# A nanobody against a bacterial hexapeptide transferase

A tryptophan flanked by prolines marks this binding site on a bacterial hexapeptide-repeat transferase, with acidic and basic side chains spread across the nearby strands and loops. The structures and binding effects described here all come from computation, not measurement.

The target: MKIQNNVSVYQGVTIEDEVFVGPSAVFTNDFRPRAQNPDWTITPTLVRRGASIGANATLVCGIEVGEYAMIAAGSVVTKDVQPYQLVAGNPARPKGWVDEKGEVVSRDVDTPPQRG

The starting nanobody: EVQLVESGGGLVQPGGSLRLSCAASGFDIYYFFISWVRQAPGKGLEWIGRIGGHGSPMYNPSLKSLVTISRDNSKNTLYLQMNSLRAEDTATYYCARPSAGFMVDRGGVGGLAYWGQGTTVTVSS

Co-folded model of the target and the binder:
Amino acid sequence: MKIQNNVSVYQGVTIEDEVFVGPSAVFTNDFRPRAQNPDWTITPTLVRRGASIGANATLVCGIEVGEYAMIAAGSVVTKDVQPYQLVAGNPARPKGWVDEKGEVVSRDVDTPPQRG
Amino acid sequence: EVQLVESGGGLVQPGGSLRLSCAASGFDIYYFFISWVRQAPGKGLEWIGRIGGHGSPMYNPSLKSLVTISRDNSKNTLYLQMNSLRAEDTATYYCARPSAGFMVDRGGVGGLAYWGQGTTVTVSS
Repeated sequence: MKIQNNVSVYQGVTIEDEVFVGPSAVFTNDFRPRAQNPDWTITPTLVRRGASIGANATLVCGIEVGEYAMIAAGSVVTKDVQPYQLVAGNPARPKGWVDEKGEVVSRDVDTPPQRG
Repeated sequence: EVQLVESGGGLVQPGGSLRLSCAASGFDIYYFFISWVRQAPGKGLEWIGRIGGHGSPMYNPSLKSLVTISRDNSKNTLYLQMNSLRAEDTATYYCARPSAGFMVDRGGVGGLAYWGQGTTVTVSS
């Protein structure tokens, strides 16, 4: 696991082995942030083994980032990312699929790779 | 074509155990979070949990002690092991997959695009 400078990792965020977190990535931990919310609860976020989180990405609380998924820099991720999925944008959308080395193996978002 | 086929349902006595299977075809289960969902008679859908291609399952906290989800990637098949079954576990059990071009809310049934026909579990004396 490698977490770069200026990353805020709050309570309720679990980051597994081999995860890369780029500089200035942000994890939020409350769906309804208000200063006077008496029911403030932490919604857990889980980042699975080998995933990469790009610089300045924002991960909205309550999501799971699948194994070896890749979140492009500057993305705002509001939903779960499937294993090996490449996502980008605000809100983040699927852009293709990557391998365990982070190389793009398909830009066809509708057709995941086949294991050989 | 994408298909999911559940099997293993049936009549079981209270306290019993049952293992359900979800055979997938037309895609590799390795690349998806695949969920188990149930619907008791006259009730809404209840998300049970899901599993990805690598790593441990995620469970609905209210059902976590009752179920174990596993997979066999070589058979492209998922399993739901249920133990200590009670009458309230009577339901139709489904496995479901999101669309490849879609992202799915954690812990819910939203965004699940491909469903099996379901297998019925009845817990009764």

Residues are numbered sequentially along each chain, not by an antibody scheme. Each step makes two mutations in the parent, the best design so far.

## The CDR1 and CDR2 face

Does the Y31T and R50K variant show enhanced predicted affinity over the starting design? No, diminished. The binder's Y31 lies against target Y84 and the P112 to R115 stretch, whereas threonine only grazes the surface, and binder D28 loses its salt bridge to target R115. K50 keeps arginine's bridges to target E64 and D80, so the missing ring is the likelier cause.

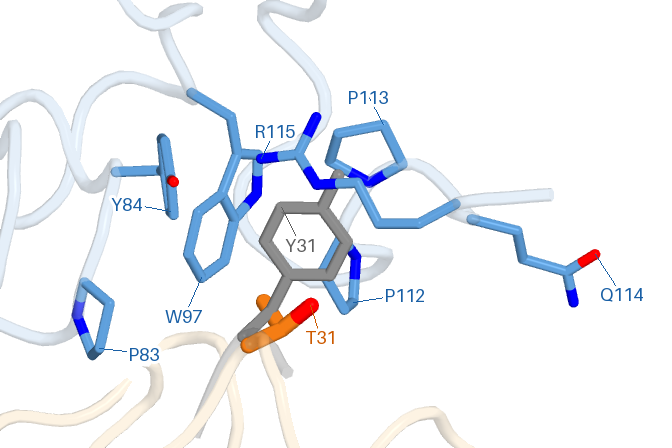
Y31T near target Y84 and P112, with the old side chain gray, the new one orange and target residues blue. These views use one predicted model apiece and draw its polar contacts as dashes; the description keeps to bonds found in a majority of the models.

Do H54R and M58N leave the target bound more firmly? Yes, the prediction is firmer binding, and this becomes the parent. R54 keeps the backbone hydrogen bond to target E67 and adds a salt bridge, despite the like charge of target R49 nearby. N58 hydrogen-bonds to target E64, where methionine simply rested. Either polar contact could suit this acidic edge.

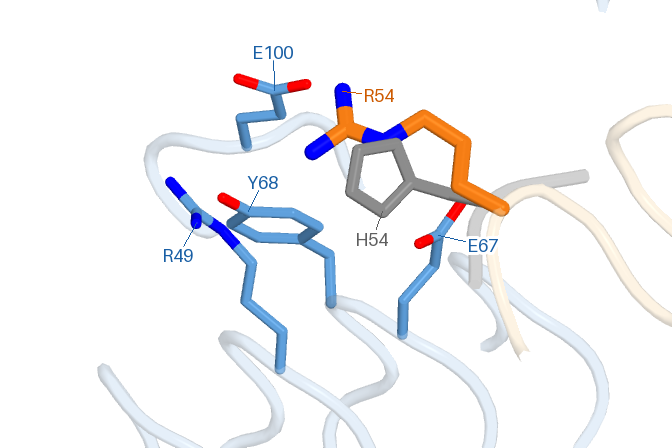
H54R among target R49, E67, Y68 and E100.

Which way do F32Q and G107Y shift affinity? Neither way: it is predicted to stay about level, so the parent stands. Glutamine keeps F32's contact with target P112 but loses Q82 and W97, while Y107 finds no steady partner. Binder A100 picks up target W97, which may compensate.

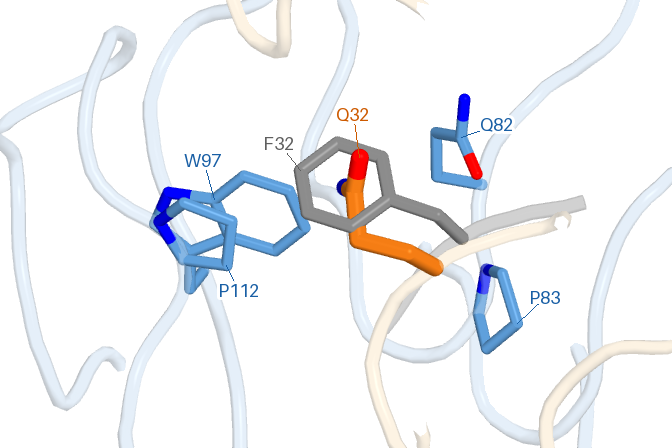
F32Q beside target Q82, W97 and P112.

Does binding survive F32Q with G53F intact? No, it is predicted to weaken sharply, and the nanobody cannot be placed reliably. In the parent, G53 just brushes target E67 and P83. Since F32Q was tolerated in the previous pairing, a plausible reading is that position 53 lacks room for a ring.

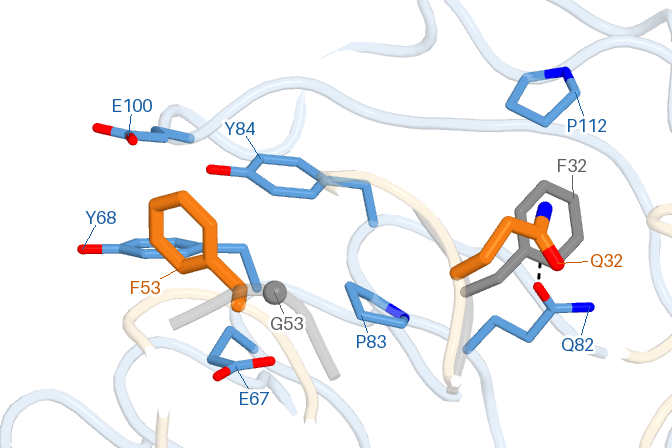
F32Q and G53F with target E67, Q82, P83 and P112.

Do D28Q and F33K enhance predicted affinity? No, it is greatly diminished, again with no trustworthy binding arrangement. The parent's D28 pairs with target R115, and its F33 covers target E64, G66, Q82 and P83. Losing the charge, the ring or both could be responsible.

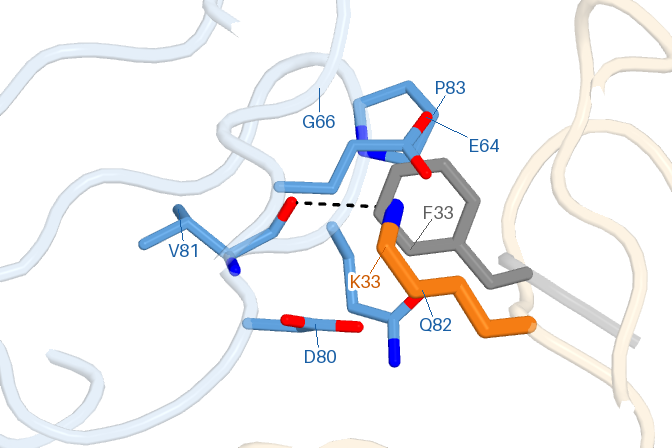
F33K facing target E64, G66, Q82 and P83.

## Around the target's C-terminal loop

Is the target held more firmly with Y30W and N58V? Yes, far more firmly by prediction, and both mutations carry forward. W30 still leans on target Y84 and R115, without tyrosine's hydrogen bond to Y84. V58 trades its hydrogen bond to target E64 for glancing contact with L46, R48 and E64, while binder S56 gains a hydrogen bond to target R48. These contacts do not readily explain so large a gain.

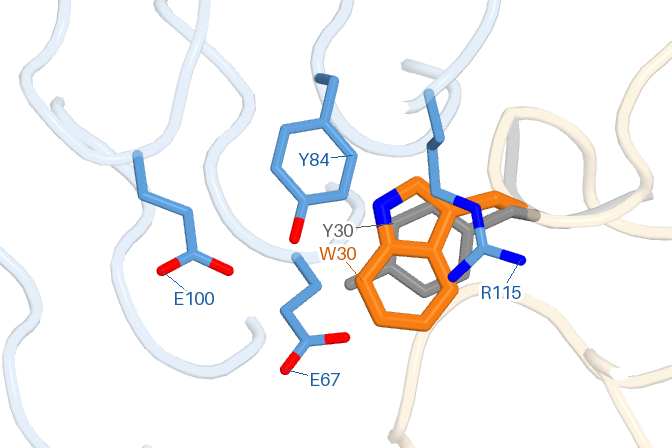
Y30W beside target Y84 and R115.

In which direction do F32R and G107A move predicted affinity? Steeply downward. R32 retains target P112 but loses Q82 and W97, and binder Y31 also lets go of W97. Position 107 has no lasting contact before or after. Glutamine at 32 shed the same contacts harmlessly alongside G107Y, so arginine's charge or length may be the trouble.

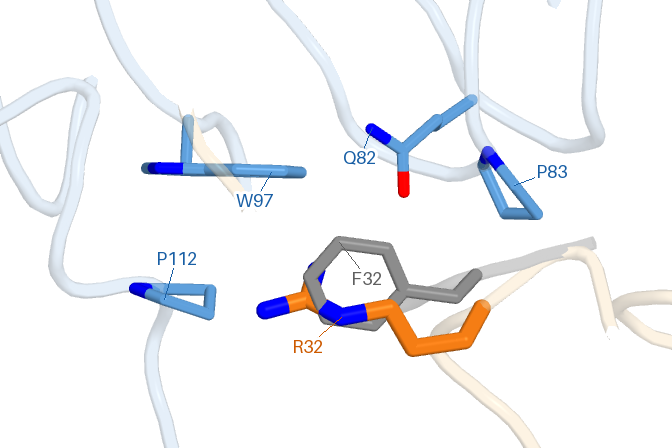
F32R near target Q82, W97 and P112.

Does the W30I and R54H variant improve on the parent's affinity? Yes, it is predicted to, and it becomes the new parent. I30 keeps target R115 and releases Y84. H54 gives up arginine's salt bridge, by now with target E100, and adds a side-chain hydrogen bond to target E67. Swaps in both directions at 54 have accompanied gains, so neither residue is clearly preferable.

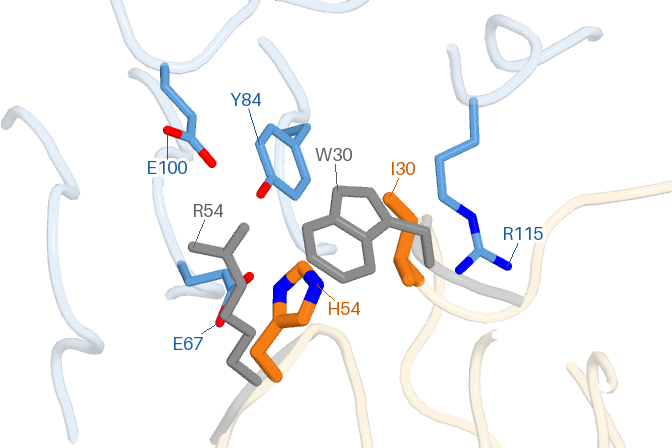
R54H and W30I with target E67, Y84, E100 and R115.

## CDR3 and the surface around target D80

Does binding come through F32Y and R106V intact? No, the computed binding is much weaker. Y32 keeps only P112 of phenylalanine's target partners, perhaps because its hydroxyl fits poorly. V106 settles against target G62 and I63, which arginine merely skims, but that closer contact does not rescue the pair.

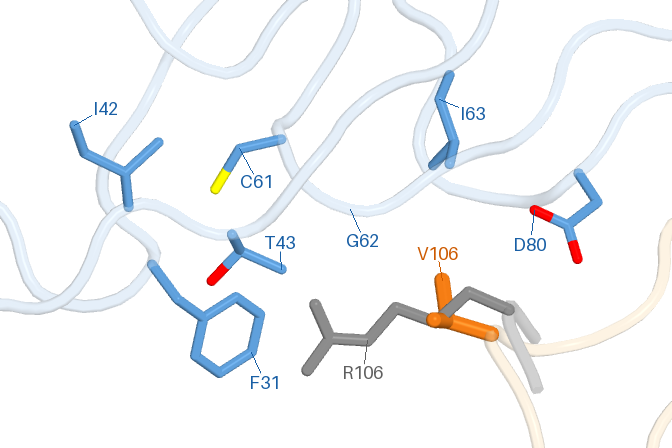
R106V near target T43, G62, I63 and D80.

Do F102L and V104G tighten the hold on the target? No, it is predicted to be about as firm, and the parent stays. Either residue at 102 hardly reaches target P94. Position 104 bonds to target D80 backbone to backbone, which glycine can do as well as valine.

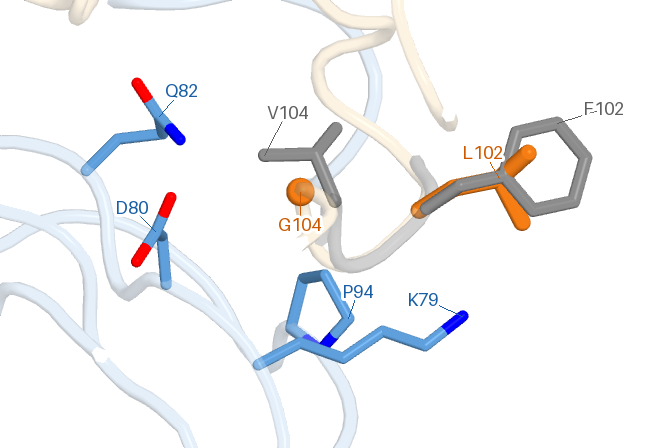
V104G and F102L beside target D80 and P94.

Where do F33Y and D105N take affinity? Downward, by prediction. Y33 keeps the ring's contacts and adds a hydrogen bond to target E64. N105 touches target K79 and bonds to the backbone of D80, but forfeits aspartate's salt bridge with K79. The new hydrogen bonds may not repay that lost charge pair.

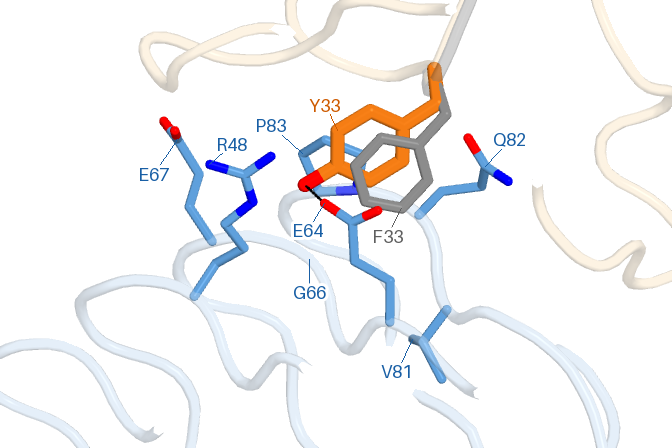
F33Y against target E64, G66, Q82 and P83.

Is predicted affinity enhanced by I30G and R106I? No, it is greatly diminished. Glycine has no side chain to rest on target R115 and may loosen CDR1. I106 sits against target I63 and E64, replacing arginine's light contacts. Both branched replacements at 106 accompany large losses, hinting that positive charge near target D80 matters, though neither is tested alone.

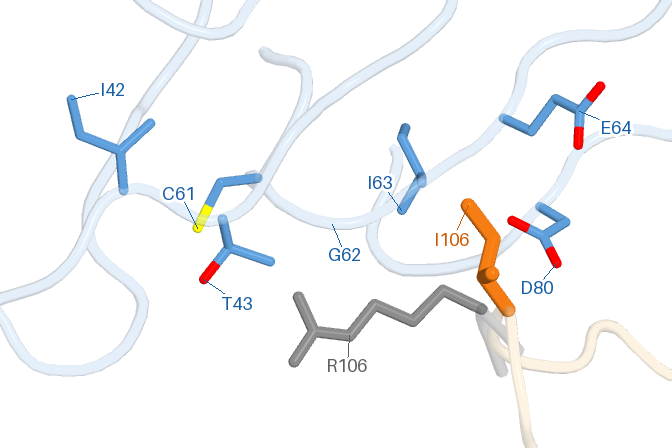
R106I near target I63, E64 and D80.

Would V58K and V104W bind the target more firmly? No, less firmly in the prediction. K58 only grazes target R48 and E64, forming no salt bridge, and W104 adds nothing to the backbone bond with target D80. Binder H54 also switches its side-chain hydrogen bond from target E67 to Y84. No single contact clearly explains the drop.

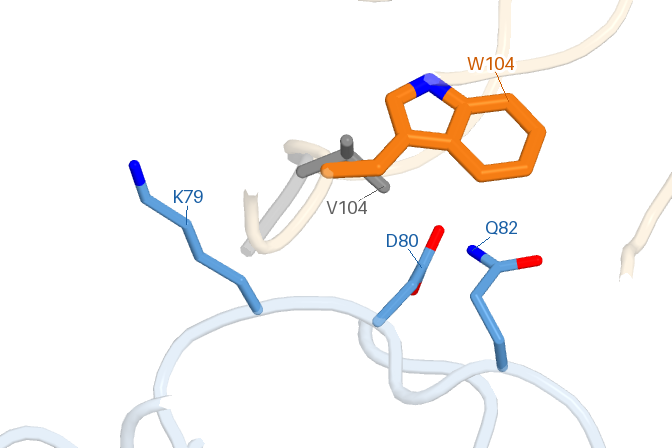
V104W beside target K79, D80 and Q82.

## From target R48 across to W97

Which way does affinity go with Y31L and S56N? It is expected to fall a long way. Leucine loses tyrosine's contacts with target W97 and P112, though it reaches R115. N56 exchanges serine's hydrogen bonds to target R48 for one to target E16. As with threonine, a nonaromatic residue at 31 may cover this patch poorly.

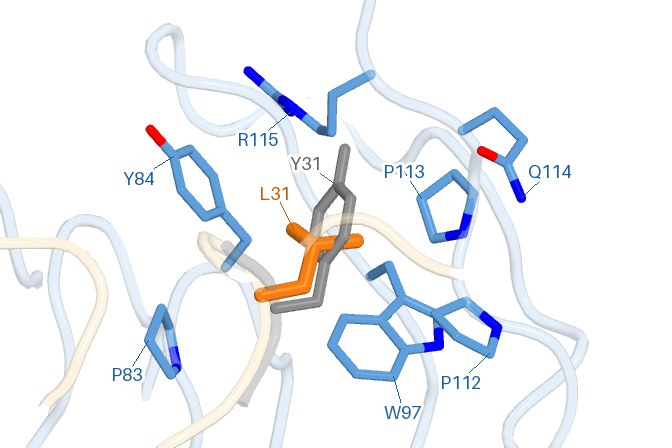
Y31L among target Y84, W97, P112, P113 and R115.

Does binding withstand H54E and V104G? No, it is predicted to weaken. G104 preserves the bond to target D80, but E54 retains only its backbone bond to target E67, and binder F32 slips off target Q82 and W97. With V104G tolerated earlier, repulsion between the glutamates is a reasonable suspect.

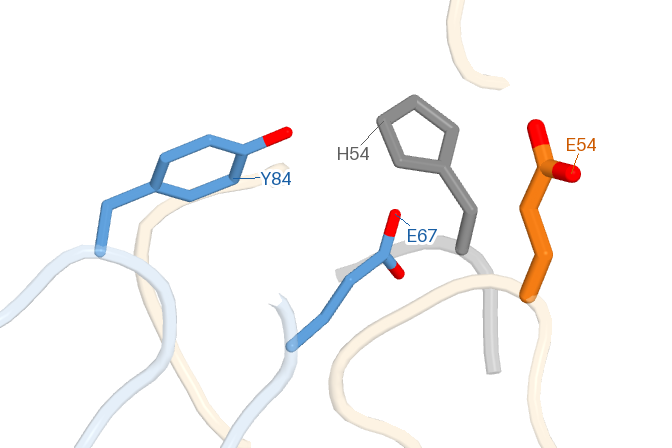
H54E near target E67 and Y84.

Does pairing P57T with V104G enhance affinity? No, modelled affinity is diminished. T57 makes a backbone hydrogen bond to target R48, which proline scarcely meets, and G104 still holds target D80. However, binder F32 again leaves target Q82 and W97, and H54 loses its side-chain bond to target E67. Proline's stiffness may help position CDR2.

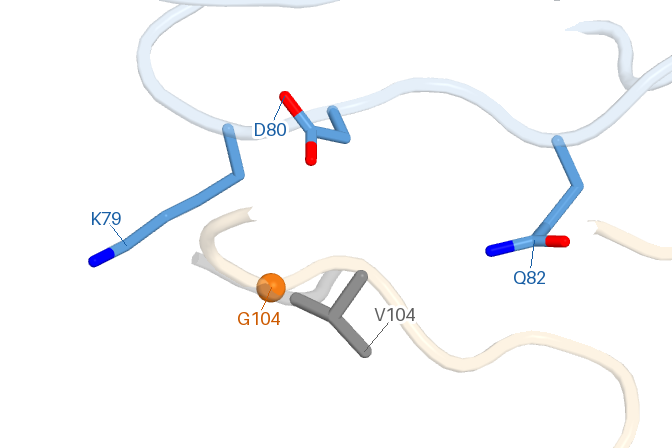
V104G beside target K79, D80 and Q82.

Does binding survive F32W and F33K intact? No, it is predicted to weaken greatly. W32 keeps phenylalanine's target partners, and K33 even forms salt bridges with target E64 and D80. Meanwhile, binder A100 loses its bond to target Q85, and M103 parts from target R93. Both F33K variants fare badly, suggesting that burying a lysine costs more than its bridges return.

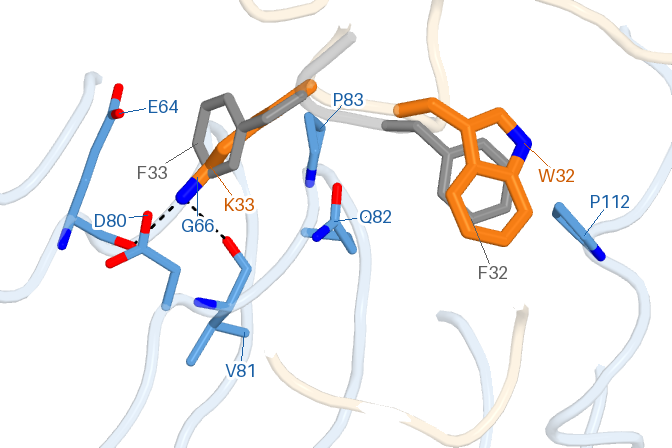
F33K and F32W with target E64, D80, Q82 and P112.

## The whole interface

The best design comes from the W30I and R54H step. It differs from the start only by Y30I and M58V, yet is predicted to bind far better, with a confidently modelled interface.

Its sequence: EVQLVESGGGLVQPGGSLRLSCAASGFDIIYFFISWVRQAPGKGLEWIGRIGGHGSPVYNPSLKSLVTISRDNSKNTLYLQMNSLRAEDTATYYCARPSAGFMVDRGGVGGLAYWGQGTTVTVSS

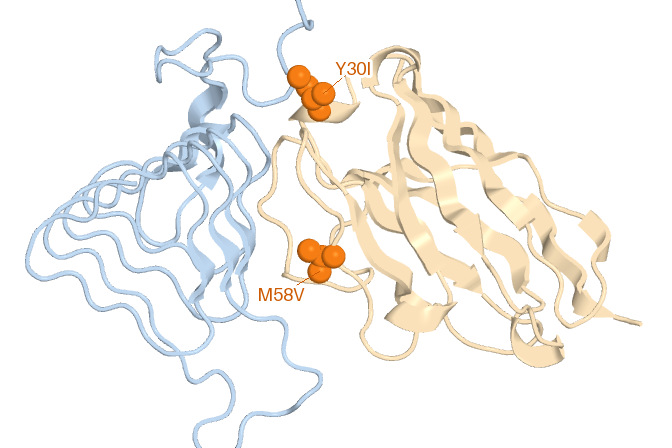
The final complex, target pale blue and binder pale orange, with I30 and V58 as orange spheres.

The predictions favor an aromatic core in CDR1: Y31 and F32 against target W97 and P112, and F33 over target E64, G66, Q82 and P83. Beside it, they favor isoleucine at 30 and valine at 58. The binder's polar residues meet complementary target partners: D28 with R115, R50 with E64 and D80, D105 with K79, S56 with R48, and histidine or arginine at 54 with E67. In CDR3, A100 and M103 supply packing but are never varied, while position 104 works through its backbone.

Because the mutations come in pairs, individual warnings remain inferences. Still, the predictions favor keeping the CDR1 rings, P57 and R106, and avoiding positive charge at 32 or 33, bulk at 53, an acid at 54 and glycine at 30.